Student: The target is a lysozyme from Pseudomonadota: MSESIRIATPLTKLSEGLRLRSYVCPAGKLTIGYGHTGYDVTPGLTITQERADALLEADLAKALAGVRKYVHVPLTAQQEAALVDFVFNLGAERLRTSTLLRLLNSGNYASVSTQLPRWVYGEVNGKAKRLPGLIVRRRANVAMWETRS

The starting minibinder is: DDDDDDDEEREARRAALTLARAFLSALRAVEEAADDDDDFTEDDEERFEEKIRAARKLIRDLRRQLR

Computed backbone of the complex, before any changes:
């Protein structure tokens, strides 16, 4: 397991919470485990804790692959973990097109702490709304980014 | 080599502890501010309470592991 995945895992677990039975998330997607979605999630599905952990590790590995694909400057394990959680939550496409990534790839590491707090909106009834859970999560991403190794 | 892995594991736990504390602090701050925020729903309250309990448990567990 990558060090950055190990570091990200507790934040992602806290932020996503755990459900061992599938449910419909606010975005209308069938969801199970720690925020896992996909065609493998069916109504009434139940899983074990061990399966939830395995799904999370696989989903974090996909997020890490996204981070490493687009970030072209060196990162500490802590910095990488912060972006892994960010990509897990928001997707690699949002990272790819972000001002955050452009500034980071130009060598402006400090800007990441000011860019992360912008990512606090979700869609509610067709309108962008600041979500309290995202505000909390972005603050944790900043704390992780700023942790000295 | 084994010493290096142990050091990395302890450092990961210290980072997780710092993060869990920041997460807990942020939960409390946002919840406290929610008195005037119509957007803070009953579902948000329940989810925040669950996360506070989880963060407190994780902090205790990490402190024990780092002793």
């Amino acid at each position: 397991m990558s060090e950055s995945i190990r570091i990200a895992t507790p934040l992602t677990k806290l932020s996503e919470g755990l459900r061992l039975r599938s449910y419909v998330c606010p975005a209308g997607k069938l969801t199970i485990g720690y925020g896992h979605t996909g065609y493998d999630v069916t109504p009434g599905l139940t899983i074990t804790q061990e399966r939830a952990d395995a799904l999370l590790e696989a989903d974090l590995a996909k997020a890490l692959a996204g981070v490493r694909k687009y970030v072209h400057v060196p990162l500490t394990a802590q910095q990488e973990a912060a972006l892994v959680d960010f990509v897990f939550n928001l997707g690699a496409e949002r990272l790819r097109t972000s001002t955050l990534l452009r500034l980071l790839n130009s060598g402006n590491y400090a800007s990441v702490s000011t860019q992360l707090p912008r990512w606090v909106y979700g869609e509610v009834n067709g309108k962008a709304k600041r979500l309290p859970g995202l505000i909390v999560r972005r603050r944790a991403n900043v704390a992780m980014w700023e942790t000295r190794s | 080599d084994d010493d290096d892995d142990d050091d990395e594991e302890r450092e990961a736990r210290r980072a997780a502890l710092t993060l869990a504390r920041a997460f807990l602090s942020a939960l409390r701050a946002v919840e406290e501010a929610a008195d005037d925020d119509d957007d803070f729903t009953e579902d948000d309250e329940e989810r925040f309470e669950e996360k506070i309990r989880a963060a407190r448990k994780l902090i205790r567990d990490l402190r024990r592991q780092l002793r």

Tutor: The structures and binding effects are all computed, not measured, and may be mistaken.

Student: The first mutant combines L19K, F40M, K51L and A55W. On the target, Leu19 rests against Leu11, Ala140 and Met144, Phe40 meets Pro132, Lys51 hydrogen-bonds to Ser15's backbone, and Ala55 grazes Leu14. What happens to binding?

Tutor: It is predicted to become far weaker, with no reliable placement of the binder. A charge among hydrophobic residues could be costly, but four substitutions share the blame.

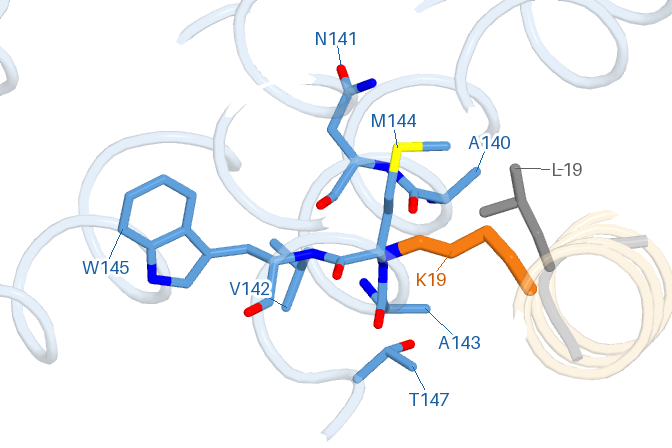
L19K overlaid on the earlier pose near target Ala140 and Met144, with the old side chain gray, the new one orange and target residues blue. Here and below, any dashes link polar atoms that lie close in one sampled model; the description keeps to bonds found in a majority of the models.

Student: Phe48, in the binder's second helix, covers target Pro132, Gly133 and Val136. Is binding better after F48I, or not?

Tutor: Not. It's predicted to be much worse. Isoleucine only brushes target Pro132, so lost coverage probably matters in this design.

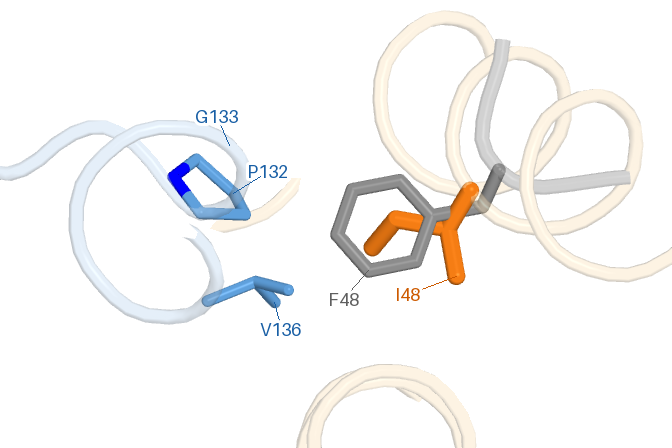
F48I beside target Pro132, Gly133 and Val136.

Student: Are F23L, R47H, F48L and E50K likely to strengthen binding? Phe23, in the first helix, contacts target Leu11, Leu14 and Val136, while Arg47 and Glu50 have no lasting partners.

Tutor: No, they probably weaken it greatly. No dependable pose emerges, perhaps because two large hydrophobic contacts shrink together.

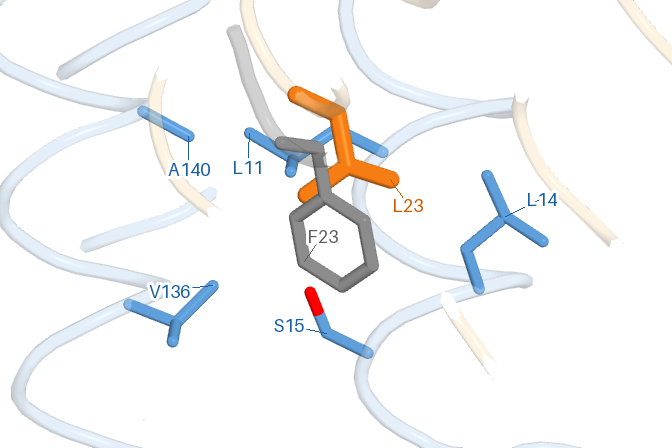
F23L near target Leu11, Leu14 and Val136.

Student: What do L19A, K51Y, A54S and R63E do? Leu19 and Lys51 have their original contacts, Ala54 skims target Leu14, and Arg63 has none.

Tutor: Predicted binding becomes stronger, making this the best design so far. Ala19 keeps target Met144, and Tyr51 retains the hydrogen bond to target Ser15. Binder residues 12, 23 and 58 gain target Ile7, Arg137 and Pro10, respectively. The helices may settle more snugly, though no substitution can be singled out.

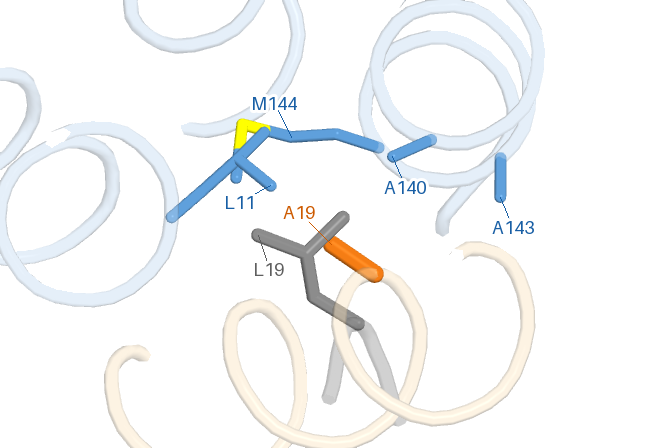
L19A near target Leu11, Ala140 and Met144.

Student: Building on that, is binding better after A15V, A19T, Y51M and A55P? Ala15 lightly touches target Ile7 and its neighbors, Ala55 now leans on target Leu14, and Ala19 and Tyr51 sit as you describe.

Tutor: It's predicted to be worse. The binder shifts, with Thr19 meeting target Pro10 and Leu11, and Met51 trading the hydrogen bond for target Gly133 and Val136. Proline may also distort the second helix.

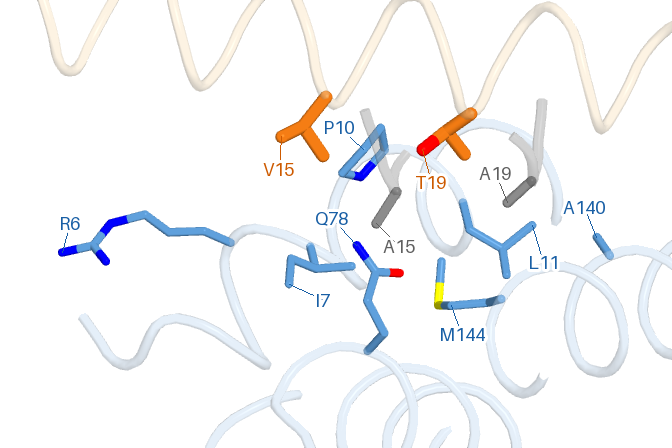
A19T and A15V near target Ile7, Pro10, Leu11 and Met144.

Student: Are A12S, S25A, Y51L and A55W likely to help? Ala12 lies against target Arg6 and Ile7, Ser25 has no regular partner, and Tyr51 and Ala55 contact target Ser15 and Leu14.

Tutor: No, binding probably weakens sharply, and the model finds no convincing pose. Leu51 and Trp55 also appear in the first mutant, so a lost hydrogen bond or crowding may contribute.

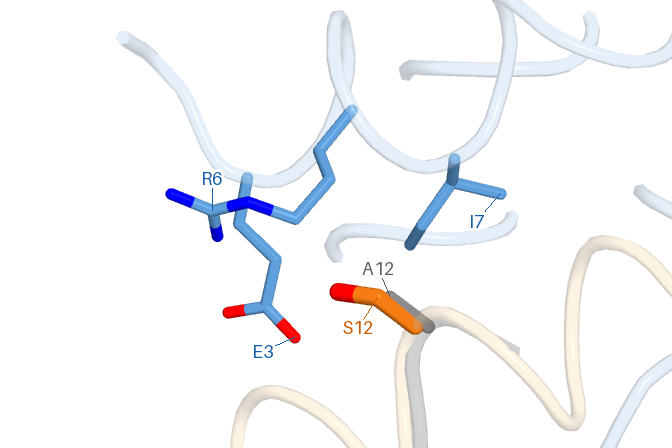
A12S overlaid on the earlier pose near target Arg6 and Ile7.

Student: What follows from A19I, F48V, I52T and S54A? Ala19 touches target Met144, Phe48 target Pro132 and Val136, and Ser54 just reaches target Leu14. Ile52 has no stable contact.

Tutor: Predicted binding is about unchanged, so we keep the previous design. Ile19 adds target Leu11 and Ala143, Val48 keeps only target Pro132, and binder Asp44 pairs with target Lys129. Gains may offset losses, and Phe48 is evidently replaceable here.

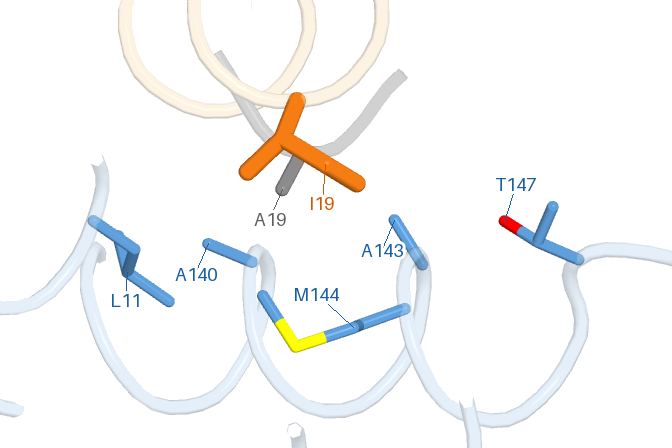
A19I near target Leu11, Ala143 and Met144.

Student: Is binding better with E32A, F48V, Y51K and R56K? Of the old residues, only Phe48 and Tyr51 consistently touch the target, around Pro132 and Ser15.

Tutor: No, it's predicted to be worse. Lys51 hydrogen-bonds to the backbone of target Leu14 and Ser15, but Val48 makes no lasting contact and binder Phe40 leaves target Pro132. Removing both rings may leave this area too bare.

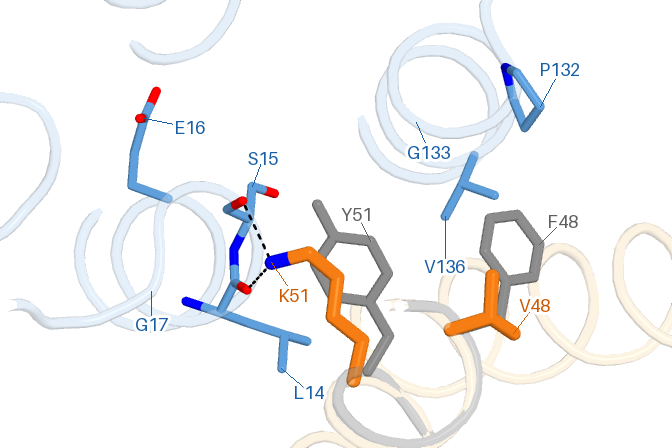
Y51K and F48V near target Leu14, Ser15 and Pro132.

Student: Thr18 sits against target Ala143. Is T18I likely to strengthen binding?

Tutor: No, it's probably neutral and isn't kept. Isoleucine contacts target Thr147 instead, apparently an even exchange.

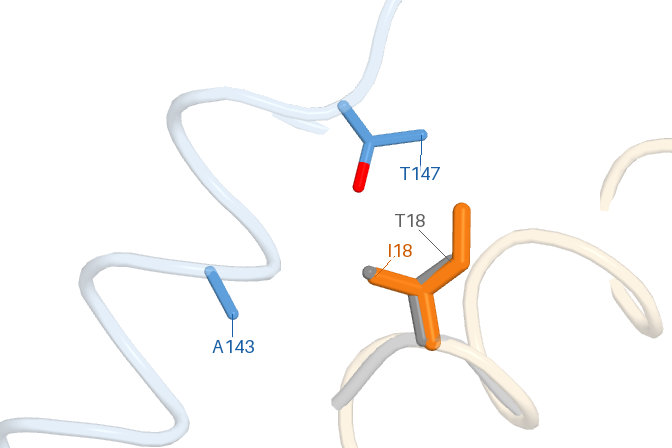
T18I beside target Ala143 and Thr147.

Student: Glu11, early in the first helix, only grazes target Gln78 and Ser149. What consequence does E11F have?

Tutor: Binding is predicted to strengthen, giving a new best design so far. The ring lies against target Ile7, Gln78, Thr147 and Ser149, probably burying surface that the charged glutamate leaves exposed.

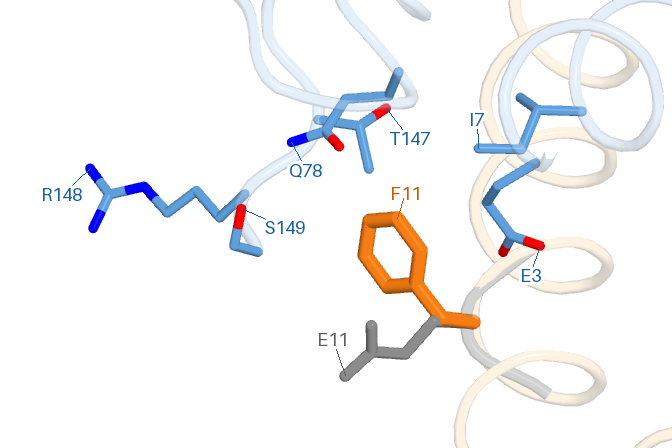
E11F among target Ile7, Gln78, Thr147 and Ser149.

Student: With Phe11 in place, is binding better after F23L, A26I, L27M and Y51F? Phe23 spans the target surface from Leu11 to Ala140, Ala26 and Leu27 meet target Val136, and Tyr51 bonds to target Ser15.

Tutor: It's predicted to be far worse, without a trustworthy pose. Shrinking Phe23, crowding position 26 and removing tyrosine's hydroxyl are all plausible causes.

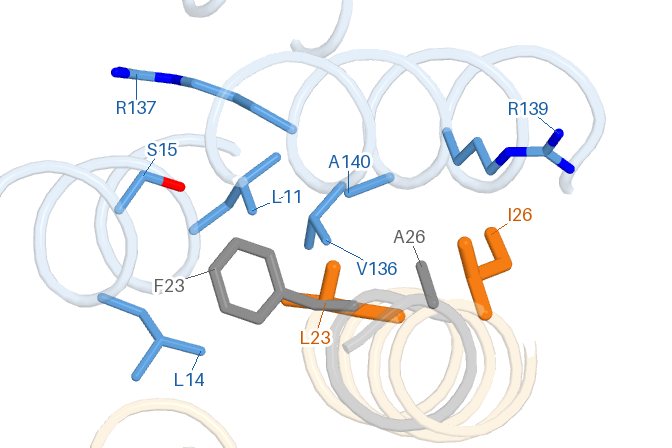
F23L and A26I near target Leu11, Val136 and Arg139.

Student: Ala22 makes glancing contact with target Arg139, Ala140 and Ala143. Is A22K likely to improve binding?

Tutor: No, it probably weakens it severely. Lysine reaches target Ala143, but binder Thr18 and Ala19 lose target Ala143 and Met144. The long side chain may prop the helices apart.

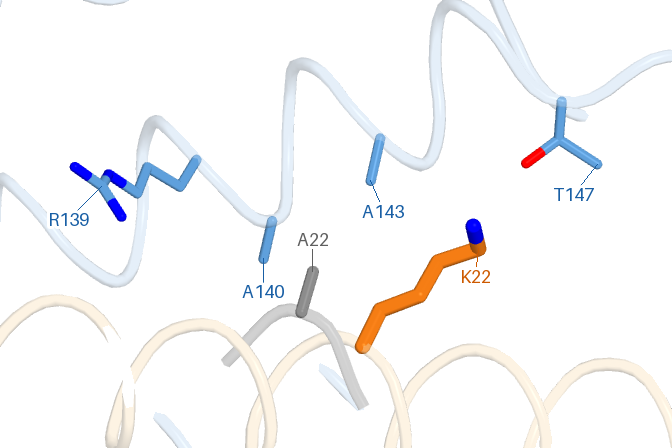
A22K facing target Arg139, Ala140 and Ala143.

Student: Glu8 lies near another negative charge, target Glu3. What does E8L do?

Tutor: Predicted binding stays about the same, so Glu8 remains. Leucine touches target Glu3 without the repulsion, which suggests that this repulsion costs little.

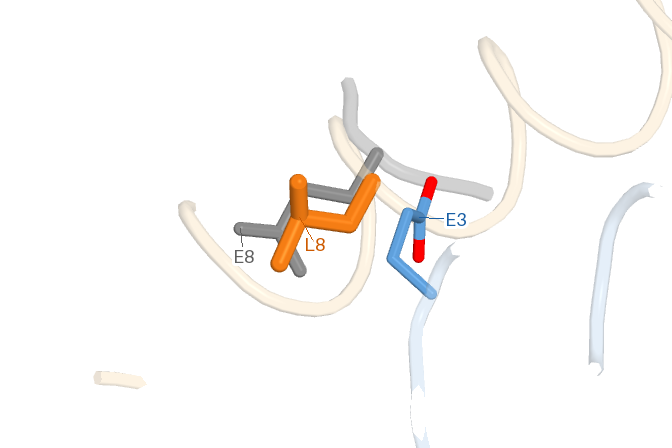
E8L beside target Glu3.

Student: Is binding better after F11W, A16M, A22L and F48E? Phe11 covers the patch around target Ile7, Ala16 touches target Pro10, Ala22 skims target Ala143, and Phe48 meets target Pro132 and Val136.

Tutor: No, the prediction is much worse. The binder moves, leaving Trp11 on target Arg6, while Glu48 hardly reaches target Val136. Met16 adds target Leu14 and Leu22 meets target Ala143 and Met144, so their bulk may force the shift.

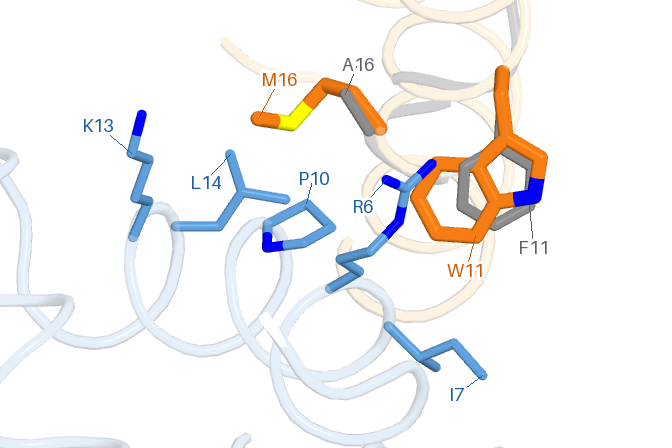
F11W and A16M near target Arg6, Pro10 and Leu14, with the old binder overlaid on the new pose.

Student: Is A22M, an uncharged replacement for the alanine facing target Ala140 and Ala143, likely to strengthen binding?

Tutor: No, it probably weakens it greatly. Methionine contacts target Ala143 and Met144, but binder Thr18 and Ala19 lose those partners. With lysine faring similarly, size looks like the problem.

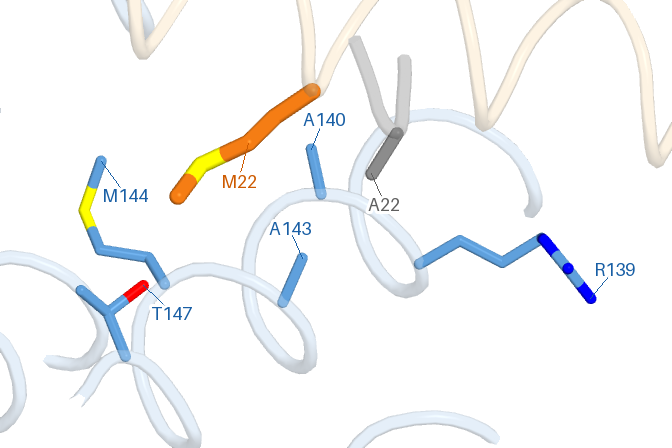
A22M near target Ala140, Ala143 and Met144.

Student: What about F11Q, A15W, F48M and Y51N? Phe11 and Ala15 share target Ile7, Phe48 meets target Pro132 and Val136, and Tyr51 bonds to target Ser15.

Tutor: Predicted binding becomes far weaker, and the binder repositions. Trp15 hydrogen-bonds to target Glu3, but Gln11 and Asn51 have no lasting contacts and Met48 only brushes target Pro132. One new bond seemingly cannot replace three aromatic contacts.

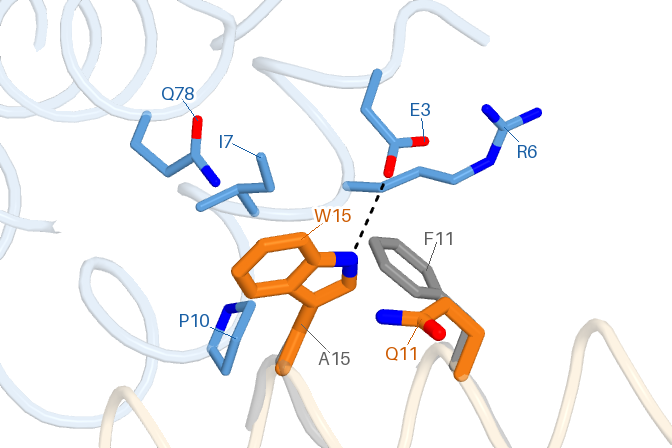
A15W and F11Q near target Glu3, Ile7 and Gln78, with the old binder overlaid on the new pose.

Student: Is binding better after A15E, A16G, L27D and V30I? On the target, Ala15 touches Ile7, Ala16 Pro10 and Leu27 Val136, while Val30 grazes Pro132, Ile135 and Val136.

Tutor: It's predicted to be far worse, with no credible pose. Two charges replace hydrophobic contacts and glycine may loosen the helix, though their effects can't be separated.

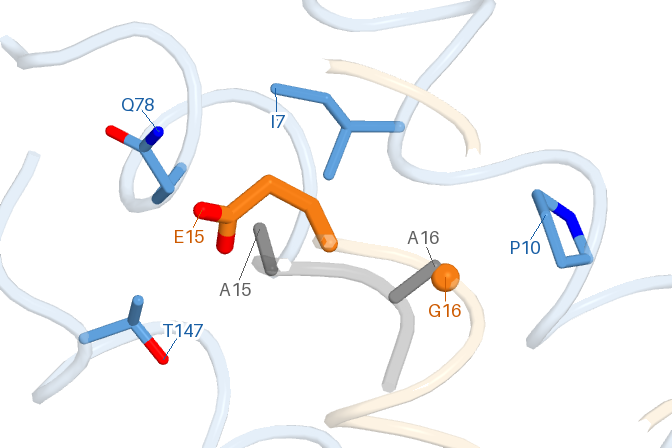
A15E and A16G near target Ile7 and Pro10.

Student: Are E9I, A15V, T18I and F48V likely to strengthen binding? Glu9 skims target Arg6, Ala15 touches target Ile7, Thr18 target Ala143, and Phe48 target Pro132 and Val136.

Tutor: Yes, likely, and all four are kept. Ile9 lies against target Arg6, and Val15 reaches target Ile7, Gln78 and Met144. Ile18 and Val48 make only light contacts, while binder Asp44 gains a salt bridge to target Lys129. Fuller packing along the first helix may explain the gain, but no substitution can claim it alone.

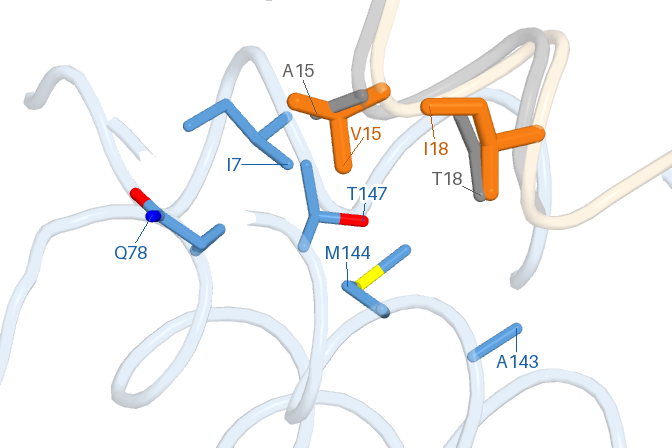
A15V and T18I near target Ile7, Gln78, Ala143 and Met144.

Student: Which design is best overall?

Tutor: That last mutant, which has a confidently modelled interface and is predicted to bind far better than the starting binder. It carries E9I, E11F, A15V, T18I, L19A, F48V, K51Y, A54S and R63E.

Its sequence is: DDDDDDDEIRFARRVALIAARAFLSALRAVEEAADDDDDFTEDDEERVEEYIRSARKLIRDLERQLR

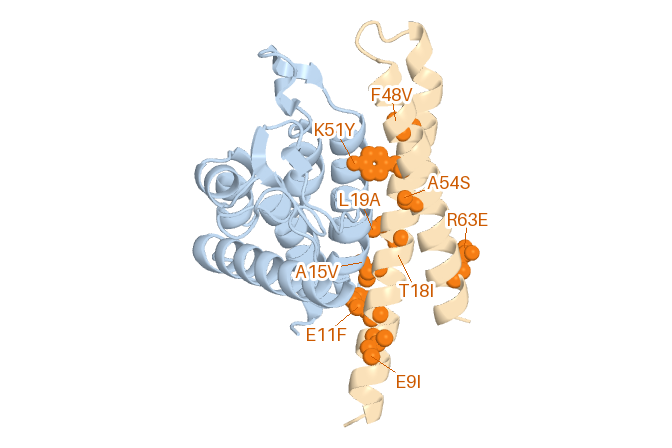
The final complex, with the target pale blue, the binder pale orange and side chains that differ from the start as orange spheres.

Student: So what does this target want from a binder?

Tutor: The predictions favor hydrophobic coverage with carefully sized side chains. The clearest gain is Phe11 over target Ile7 and Gln78, with Val15 fitting alongside. Phe23 appears central, spanning target Leu11, Leu14, Val136 and Ala140. Ala26 and Leu27 cover target Val136, and Ala55 and Leu58 cover target Leu14.

Among polar contacts, they favor Tyr51 bonding to target Ser15's backbone, and Asp39 and Asp44 engaging target Lys129, though none is tested alone. Binder position 19 accommodates alanine, leucine or isoleucine. Position 48 depends on context: isoleucine alone is very costly, yet valine appears in the best design, a difference the contacts don't fully explain.

Above all, the predictions favor keeping position 22 small, where the binder passes target Ala140 and Ala143. More tentatively, since these come only in combinations, they argue against shrinking Phe23, putting tryptophan or proline at 55, and placing charges against the target's hydrophobic patches.